# Side-chain preferences at a minibinder interface with a Lachnospiraceae glyoxalase

The target was a glyoxalase from Lachnospiraceae, represented by a sequence that may cover only one domain of the protein. Its binding site spanned helices and loops, combining nonpolar side chains with many acidic ones, and included the end of the chain.

Target sequence: MVYDKKVLQVFLKNQGKLFDESVADSLEEADEFLDDCCAQVCDSKKALVKYMKDNLDCGGMSDSEILDSAEVFDIGDGRYLVVEG

Starting 94-residue minibinder: SNIPKPRIRGIELLMHVFQPMGGGKVTTGLKIYVLLEAENLAALGNPRIQEAYKRLKYAFKAPPEEFIKRYREFLEAVAEVMNFEKAKEFLKNN

Here is the predicted structure of the unmutated complex.
């Protein structure tokens, strides 16, 4: 597995935030999907903000707006998952 | 390249996803992802890219081989319209 179980569980629960239909229905499917799409785990809010500004067109967004992005999933342990769409 | 950074990233992600899908991994989830990225590129307003997006979208329920054929055609349209050398080289090798 490329992603830890906590990341995968958060994505499975919250994928509807970004996608109108389920893209994955199991831990294994979520792991494969996120790996196929190069999803990034950021180890901190600072790392998330830097990642988003370096790779996405969010340069005018506040930290709060970045955190509320449909592409950002709060893991709940200080980490964030970015699924780029 | 004159392509905005997020659009270059989107093209690179589509080239990456094409590899497993061209190898037979044509799942509903990956098709949904591809169409989201393709829609974002079509929103830039180029009519050739928009037409290629529509053809790809309408192949959502088509056999996997037809979806992949139109996915490749979409990448060809993007590579040519945006003169993106990395995508042109990718298409030669895939």
């Amino acid at each position: 597995m490329v992603y830890d179980k906590k990341v995968l569980q958060v994505f499975l629960k919250n994928q509807g935030k970004l996608f109108d239909e389920s893209v994955a229905d199991s831990l294994e499917e979520a792991d494969e999907f996120l790996d196929d799409c190069c999803a990034q785990v950021c180890d901190s809010k600072k790392a998330l903000v830097k990642y988003m500004k370096d790779n996405l067109d969010c340069g005018g967004m506040s930290d709060s707006e970045i955190l509320d992005s449909a592409e950002v999933f709060d893991i709940g342990d200080g980490r964030y998952l970015v699924v780029e769409g | 390249s004159n392509i905005p950074k997020p659009r270059i990233r989107g093209i690179e992600l589509l080239m990456h996803v094409f590899q497993p899908m061209g190898g037979g991994k044509v799942t509903t989830g990956l098709k949904i992802y591809v169409l989201l990225e393709a829609e974002n590129l079509a929103a830039l307003g180029n009519p050739r890219i928009q037409e290629a997006y529509k053809r790809l979208k309408y192949a959502f329920k088509a056999p996997p081989e037809e979806f992949i054929k139109r996915y490749r055609e979409f990448l060809e349209a993007v590579a040519e319209v945006m003169n993106f050398e990395k995508a042109k080289e990718f298409l030669k090798n895939n």

All structures and outcomes described here were computational predictions rather than experimental results. Each mutant was made from, and compared with, the best design at that point, termed the parent. Mutations always refer to the binder.

## The second helix and the loop before it

The mutation p.Leu30Lys replaced a leucine in the binder's second helix that rested against target Phe33 and Asp36. Its predicted effect was to reduce binding sharply. The mutant could not be placed reliably on the target. Although lysine might have complemented Asp36, nonpolar contact with Phe33 was probably worth more.

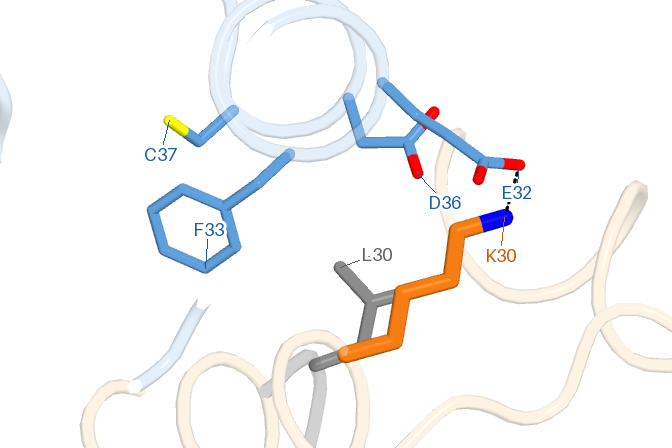
The p.Leu30Lys site near target Glu32, Phe33, Asp36 and Cys37, with the old side chain in gray, the new one in orange and target residues in blue. Throughout, dashed lines are the polar contacts of just the one model drawn; only those that persist from model to model count as bonds in the text.

Further along that helix, p.Ile32Val shortened a side chain lying against target Glu21 and Val23. It yielded a binder expected to hold the target more loosely. The bound arrangement was uncertain, but valine, smaller by a methyl group, may have reached this target loop less well.

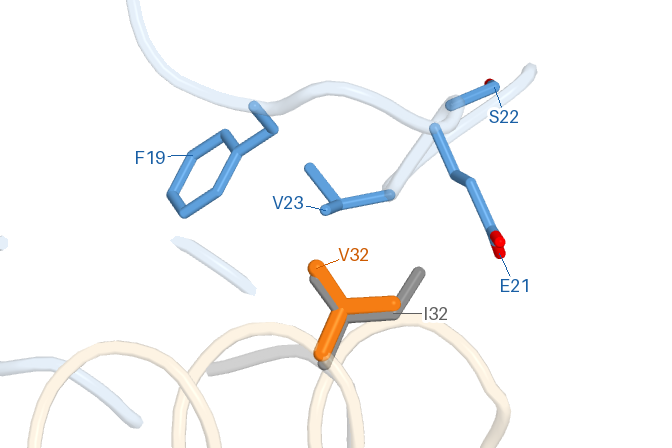
The p.Ile32Val site with target Phe19, Glu21, Ser22 and Val23.

In the preceding binder loop, p.Lys25Gln neutralized a lysine that formed salt bridges with target Glu32 and Asp36. The calculations indicated that it strongly disfavored complex formation, so the starting design remained the parent. No dependable geometry emerged. Glutamine can donate hydrogen bonds but cannot form an ion pair, which suggested that this acidic patch called for a positive charge.

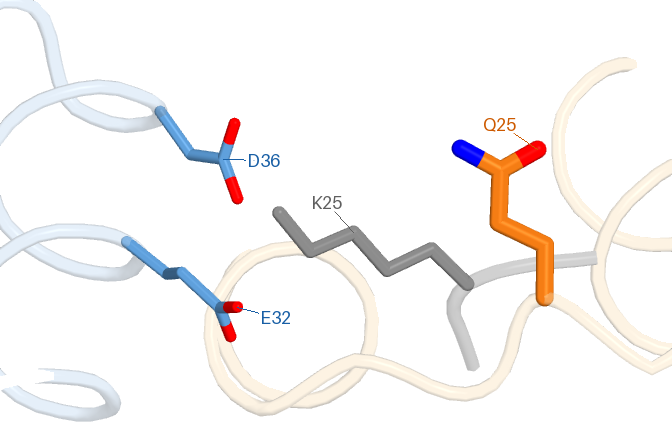
The p.Lys25Gln site with target Glu32 and Asp36.

## Aromatic positions in the second and third helices

In the binder's third helix, p.Phe60Tyr added a hydroxyl to a ring that only grazed target Glu21. The model estimated that it boosted binding, and this mutant became the parent. Binder Tyr60 formed a hydrogen bond with Glu21, so the likely benefit was a polar contact gained without giving up the ring.

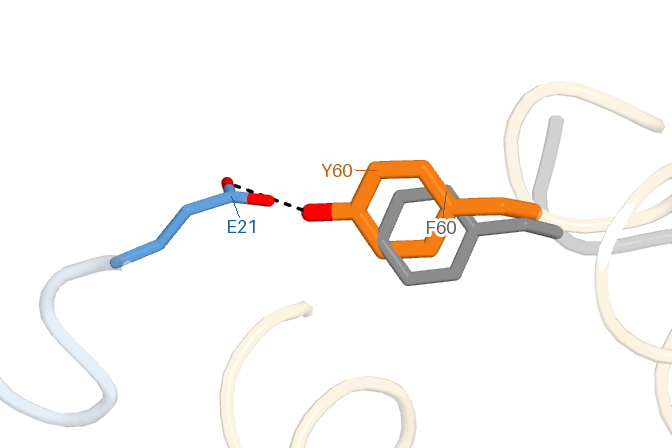
The p.Phe60Tyr site with target Glu21.

The mutation p.Tyr33His altered a second-helix residue that contacted target Phe19, Phe33, Cys37 and Glu84 and hydrogen-bonded to the Glu84 backbone. Predicted affinity was far lower than the parent's, and the mutation was dropped. Its contacts could not be assigned with confidence, but the smaller, more polar histidine ring was plausibly a poor match for this largely hydrophobic patch.

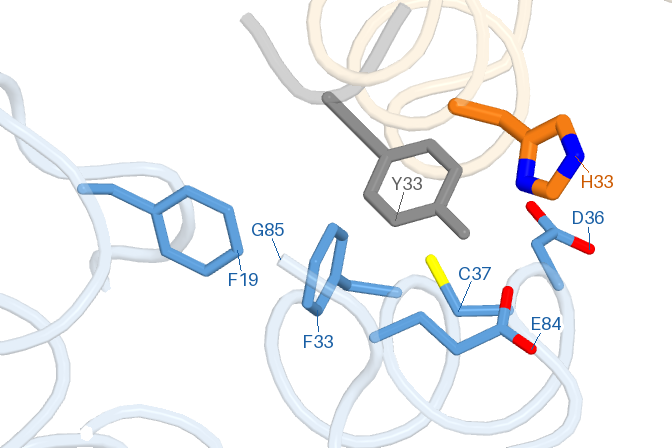
The p.Tyr33His site with target Phe19, Phe33, Asp36, Cys37, Glu84 and Gly85.

## The acidic surface and the target's chain end

In the binder's first helix, p.Pro20Lys replaced a proline in marginal contact with target Asp36. Following this change, the complex was predicted to be more stable, and the lysine was retained. It lay along Asp36 and formed a salt bridge with it. Charge complementarity was the likely cause, although removing proline may also have helped the helix.

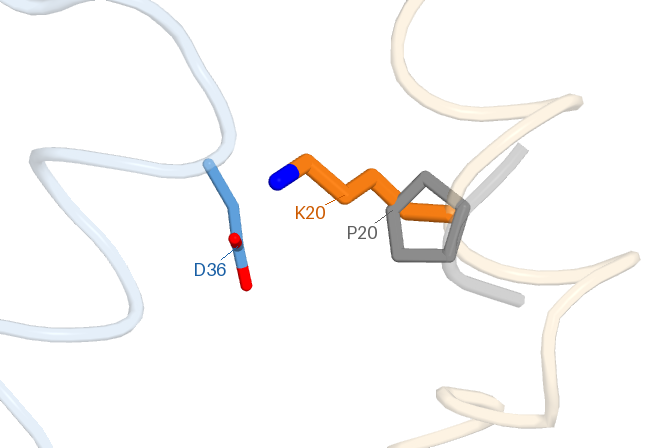
The p.Pro20Lys site with target Asp36.

The mutation p.Glu37Leu exchanged a second-helix glutamate that touched target Gly85 and sat near the similarly charged target Glu84. In essence, it boosted predicted binding by a large margin and was carried forward. Leucine kept the Gly85 contact, while binder Arg9 lost its hydrogen bond to target Tyr51 and binder Leu13 lost contact with Glu84. A gain despite these losses pointed to relief of charge repulsion.

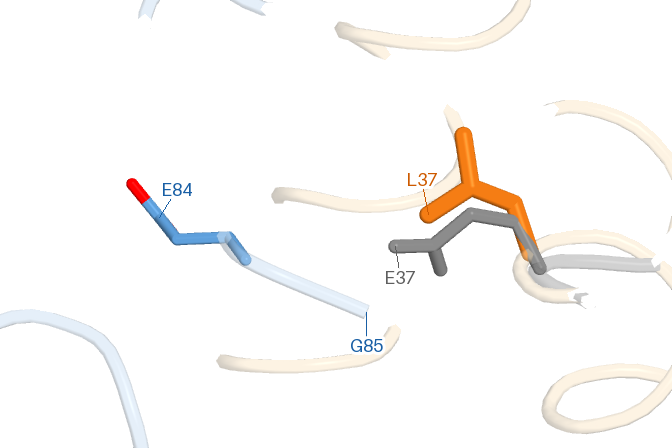
The p.Glu37Leu site with target Glu84 and Gly85.

At the adjacent position, p.Leu36Asn replaced a leucine nestled against target Leu18, Phe19 and Gly85. In the model it yielded a much looser binder and was not kept. Asparagine scarcely reached those residues, and its short, polar side chain presumably left their nonpolar surface poorly covered.

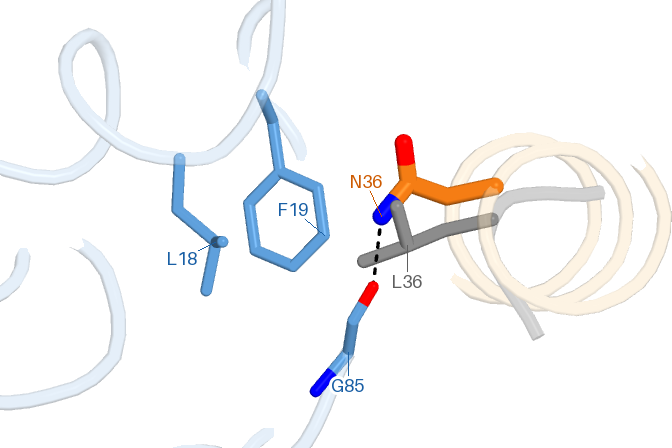
The p.Leu36Asn site with target Leu18, Phe19 and Gly85.

## Contacts with the target's loops

The mutant p.Pro6Arg/p.Gly10Gln/p.Thr28Lys combined changes in the first and second helices. Binder Pro6 had rested on target Leu56 and Asp57, whereas Gly10 and Thr28 had no persistent target contact. The calculations indicated that the combination favored complex formation, and it became the parent.

Binder Arg6 preserved the proline's packing, hydrogen-bonded to the Leu56 backbone and, through its own backbone, to Asp57, and formed a salt bridge with target Glu71. Binder Gln10 hydrogen-bonded to the backbone of target Gly85, while binder Lys28 made a salt bridge with target Glu21. Longer polar and basic side chains seemed to suit this acidic surface, but their separate contributions were unresolved.

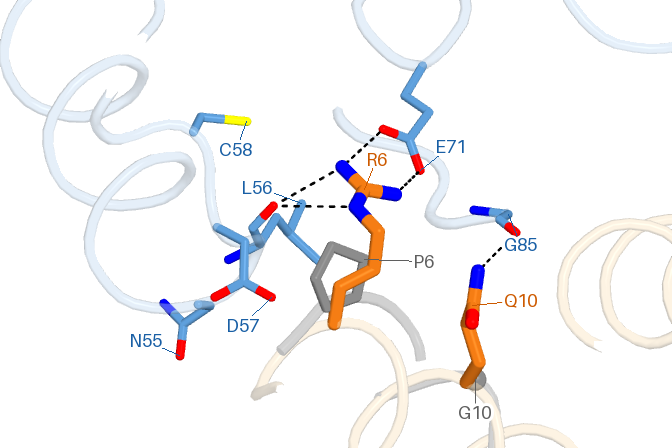
The p.Pro6Arg/p.Gly10Gln sites with target Asn55, Leu56, Asp57, Cys58, Glu71 and Gly85.

The mutation p.Ile32Tyr enlarged a second-helix side chain that now touched target Phe19 as well as Glu21 and Val23. The model estimated that it diminished binding, so isoleucine stayed. Binder Tyr32 gained a hydrogen bond to Glu21 but lost the Phe19 contact, and binder Tyr60 lost its own bond to Glu21. New packing by binder Arg9 and Leu13 apparently did not compensate. Together with the valine result, this suggested a position fitted to the size and shape of isoleucine.

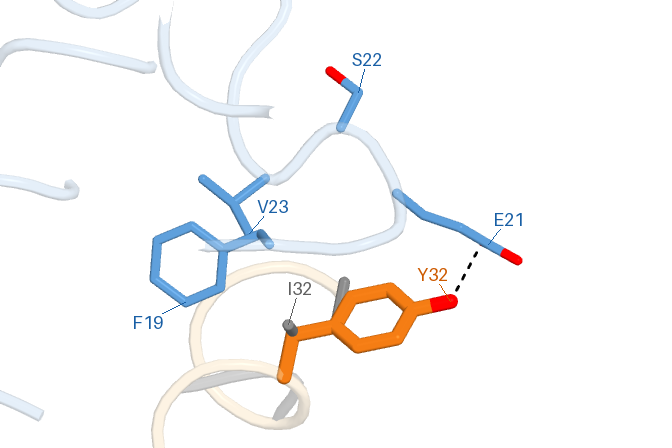
The p.Ile32Tyr site with target Phe19, Glu21, Ser22 and Val23.

The mutation p.Leu37Val trimmed the second-helix leucine resting on target Gly85. Predicted affinity was similar to that of the parent, which was retained. Valine still touched Gly85, although binder Leu36 no longer did, and binder Leu13 regained contact with target Glu84. This tolerance supported the inference that removing the negative charge mattered more than the exact nonpolar replacement.

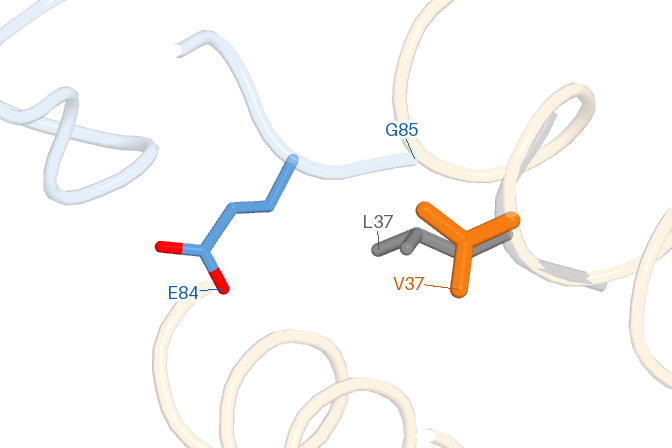
The p.Leu37Val site with target Glu84 and Gly85.

## The phenylalanine patch and surrounding contacts

The mutation p.Tyr33Pro replaced the binder tyrosine that lay against target Phe19, Phe33 and Cys37 and bonded to the Glu84 backbone. Afterwards, the modelled complex was far less stable, and the mutant was set aside. Proline still touched the hydrophobic patch but not Glu84. Binder Gln10 lost its bond to target Gly85 and binder Leu30 its contact with target Asp36, although Arg9 and Leu13 in the binder gained contacts. Lacking a backbone amide hydrogen, proline probably distorted the second helix.

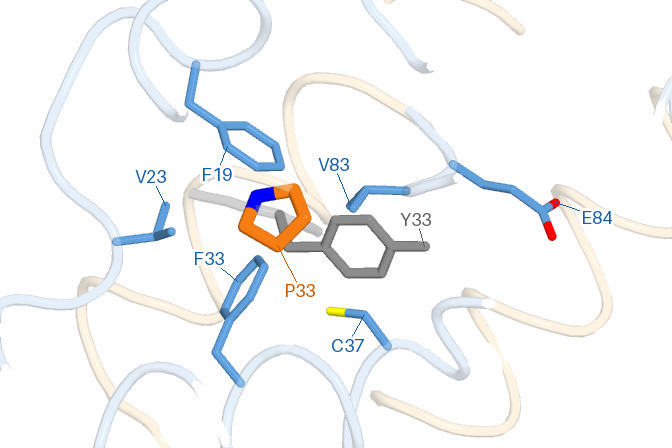
The p.Tyr33Pro site with target Phe19, Val23, Phe33, Cys37, Val83 and Glu84.

The mutant p.Arg6Gln/p.Gly29Trp/p.Tyr33Met changed the same tyrosine, the arginine engaging target Leu56, Asp57 and Glu71, and a second-helix glycine that brushed target Val23 and Phe33. Its net effect was to reduce predicted binding greatly, leaving the parent in place. Binder Gln6 lacked the Glu71 salt bridge and the Leu56 backbone bond, Trp29 pressed against Val23 and Phe33, and Met33 kept the hydrophobic patch but lost target Glu84. Lost charge or crowding by tryptophan could have contributed, but this mutant alone could not assign the cause.

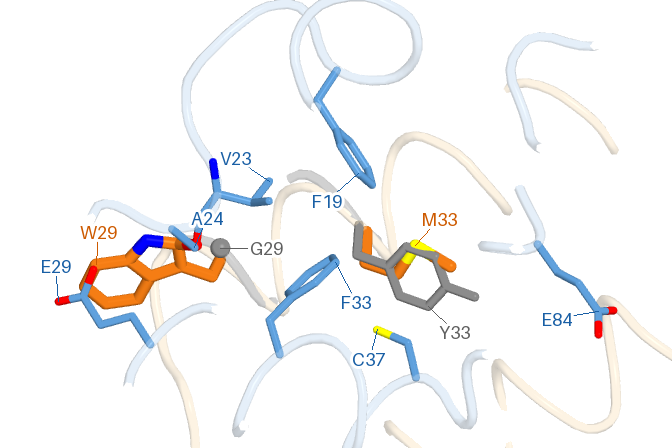
The p.Gly29Trp/p.Tyr33Met sites with target Phe19, Val23, Ala24, Glu29, Phe33, Cys37 and Glu84.

The mutant p.Lys5Asp/p.Lys20His/p.Tyr33Phe removed the tyrosine's hydroxyl and replaced two first-helix lysines. Binder Lys5 had hydrogen-bonded with target Asp54 and Asp57, Lys20 had paired with target Asp36, and Tyr33 had bonded to target Glu84. The combination yielded a looser binder in the model and was not adopted. Those polar interactions disappeared, although binder His20 still touched Asp36 and the new phenylalanine occupied the hydrophobic patch. A less positive binder facing an acidic surface was a plausible explanation, though no mutation was isolated.

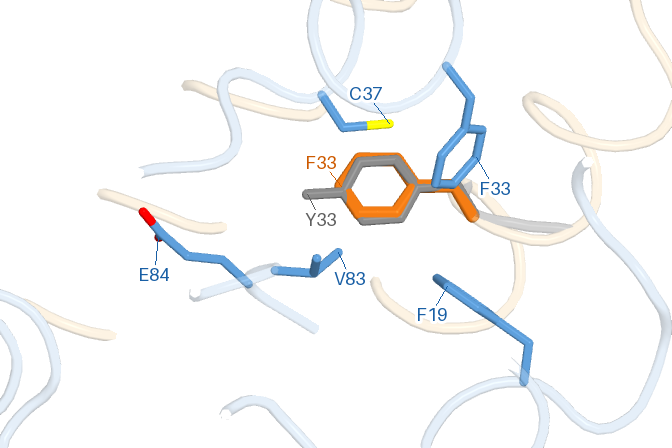
The p.Tyr33Phe site with target Phe19, Phe33, Cys37, Val83 and Glu84.

Made alone, p.Tyr33Met replaced the ring spanning the hydrophobic patch and target Glu84 with a flexible thioether. The calculations indicated that it was roughly neutral toward complex formation, and the parent was kept. Methionine contacted target Phe19, Phe33 and Cys37 but not Glu84, while binder Arg9 regained its bond to target Tyr51 amid other first-helix shifts. The large predicted loss in the earlier methionine-containing mutant therefore probably involved p.Arg6Gln, p.Gly29Trp or an interplay among the mutations.

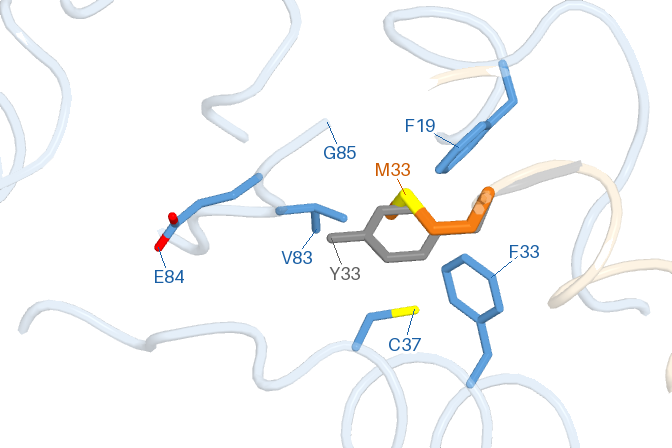
The p.Tyr33Met site with target Phe19, Phe33, Cys37, Val83, Glu84 and Gly85.

The mutation p.Tyr33Ile put a branched aliphatic side chain where tyrosine had met the same patch and target Glu84. The model estimated that binding was about unchanged, and tyrosine was retained. Isoleucine touched the same target residues as methionine, and first-helix contacts again shifted. The hydrogen bond to Glu84 thus appeared dispensable, provided that a nonpolar residue compatible with the helix covered the patch.

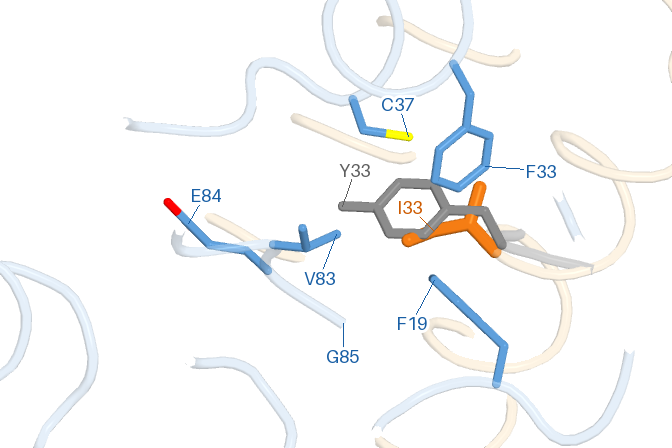
The p.Tyr33Ile site with target Phe19, Phe33, Cys37, Val83, Glu84 and Gly85.

## The interface as a whole

The best design overall carried p.Pro6Arg/p.Gly10Gln/p.Pro20Lys/p.Thr28Lys/p.Glu37Leu/p.Phe60Tyr. It ranked far above the starting design, and its interface was predicted with confidence.

Final sequence: SNIPKRRIRQIELLMHVFQKMGGGKVTKGLKIYVLLLAENLAALGNPRIQEAYKRLKYAYKAPPEEFIKRYREFLEAVAEVMNFEKAKEFLKNN

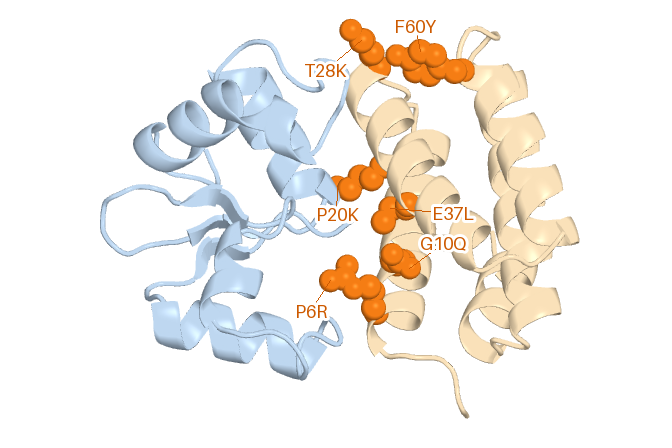
The final complex, with the target in pale blue, the binder in pale orange and side chains that differ from the start as orange spheres.

The predictions favored a nonpolar face on the binder's second helix, laid across target Leu18, Phe19, Val23, Phe33 and Cys37. This meant leucine at binder positions 30 and 36, isoleucine at 32, and tyrosine, methionine or isoleucine at 33, with leucine or valine at 37 beside the target's chain end.

Around that face, they favored positive charges and hydrogen-bond donors: binder Lys25 against target Glu32 and Asp36, binder Lys20 against Asp36, and binder Tyr60 against target Glu21. Binder Arg6, Gln10 and Lys28 were supported as a group. The predictions disfavored the polar replacements tried at binder positions 30, 33 and 36, a smaller or bulkier residue at 32, proline at 33, loss of the charge at 25, and an acidic side chain at 37 next to target Glu84.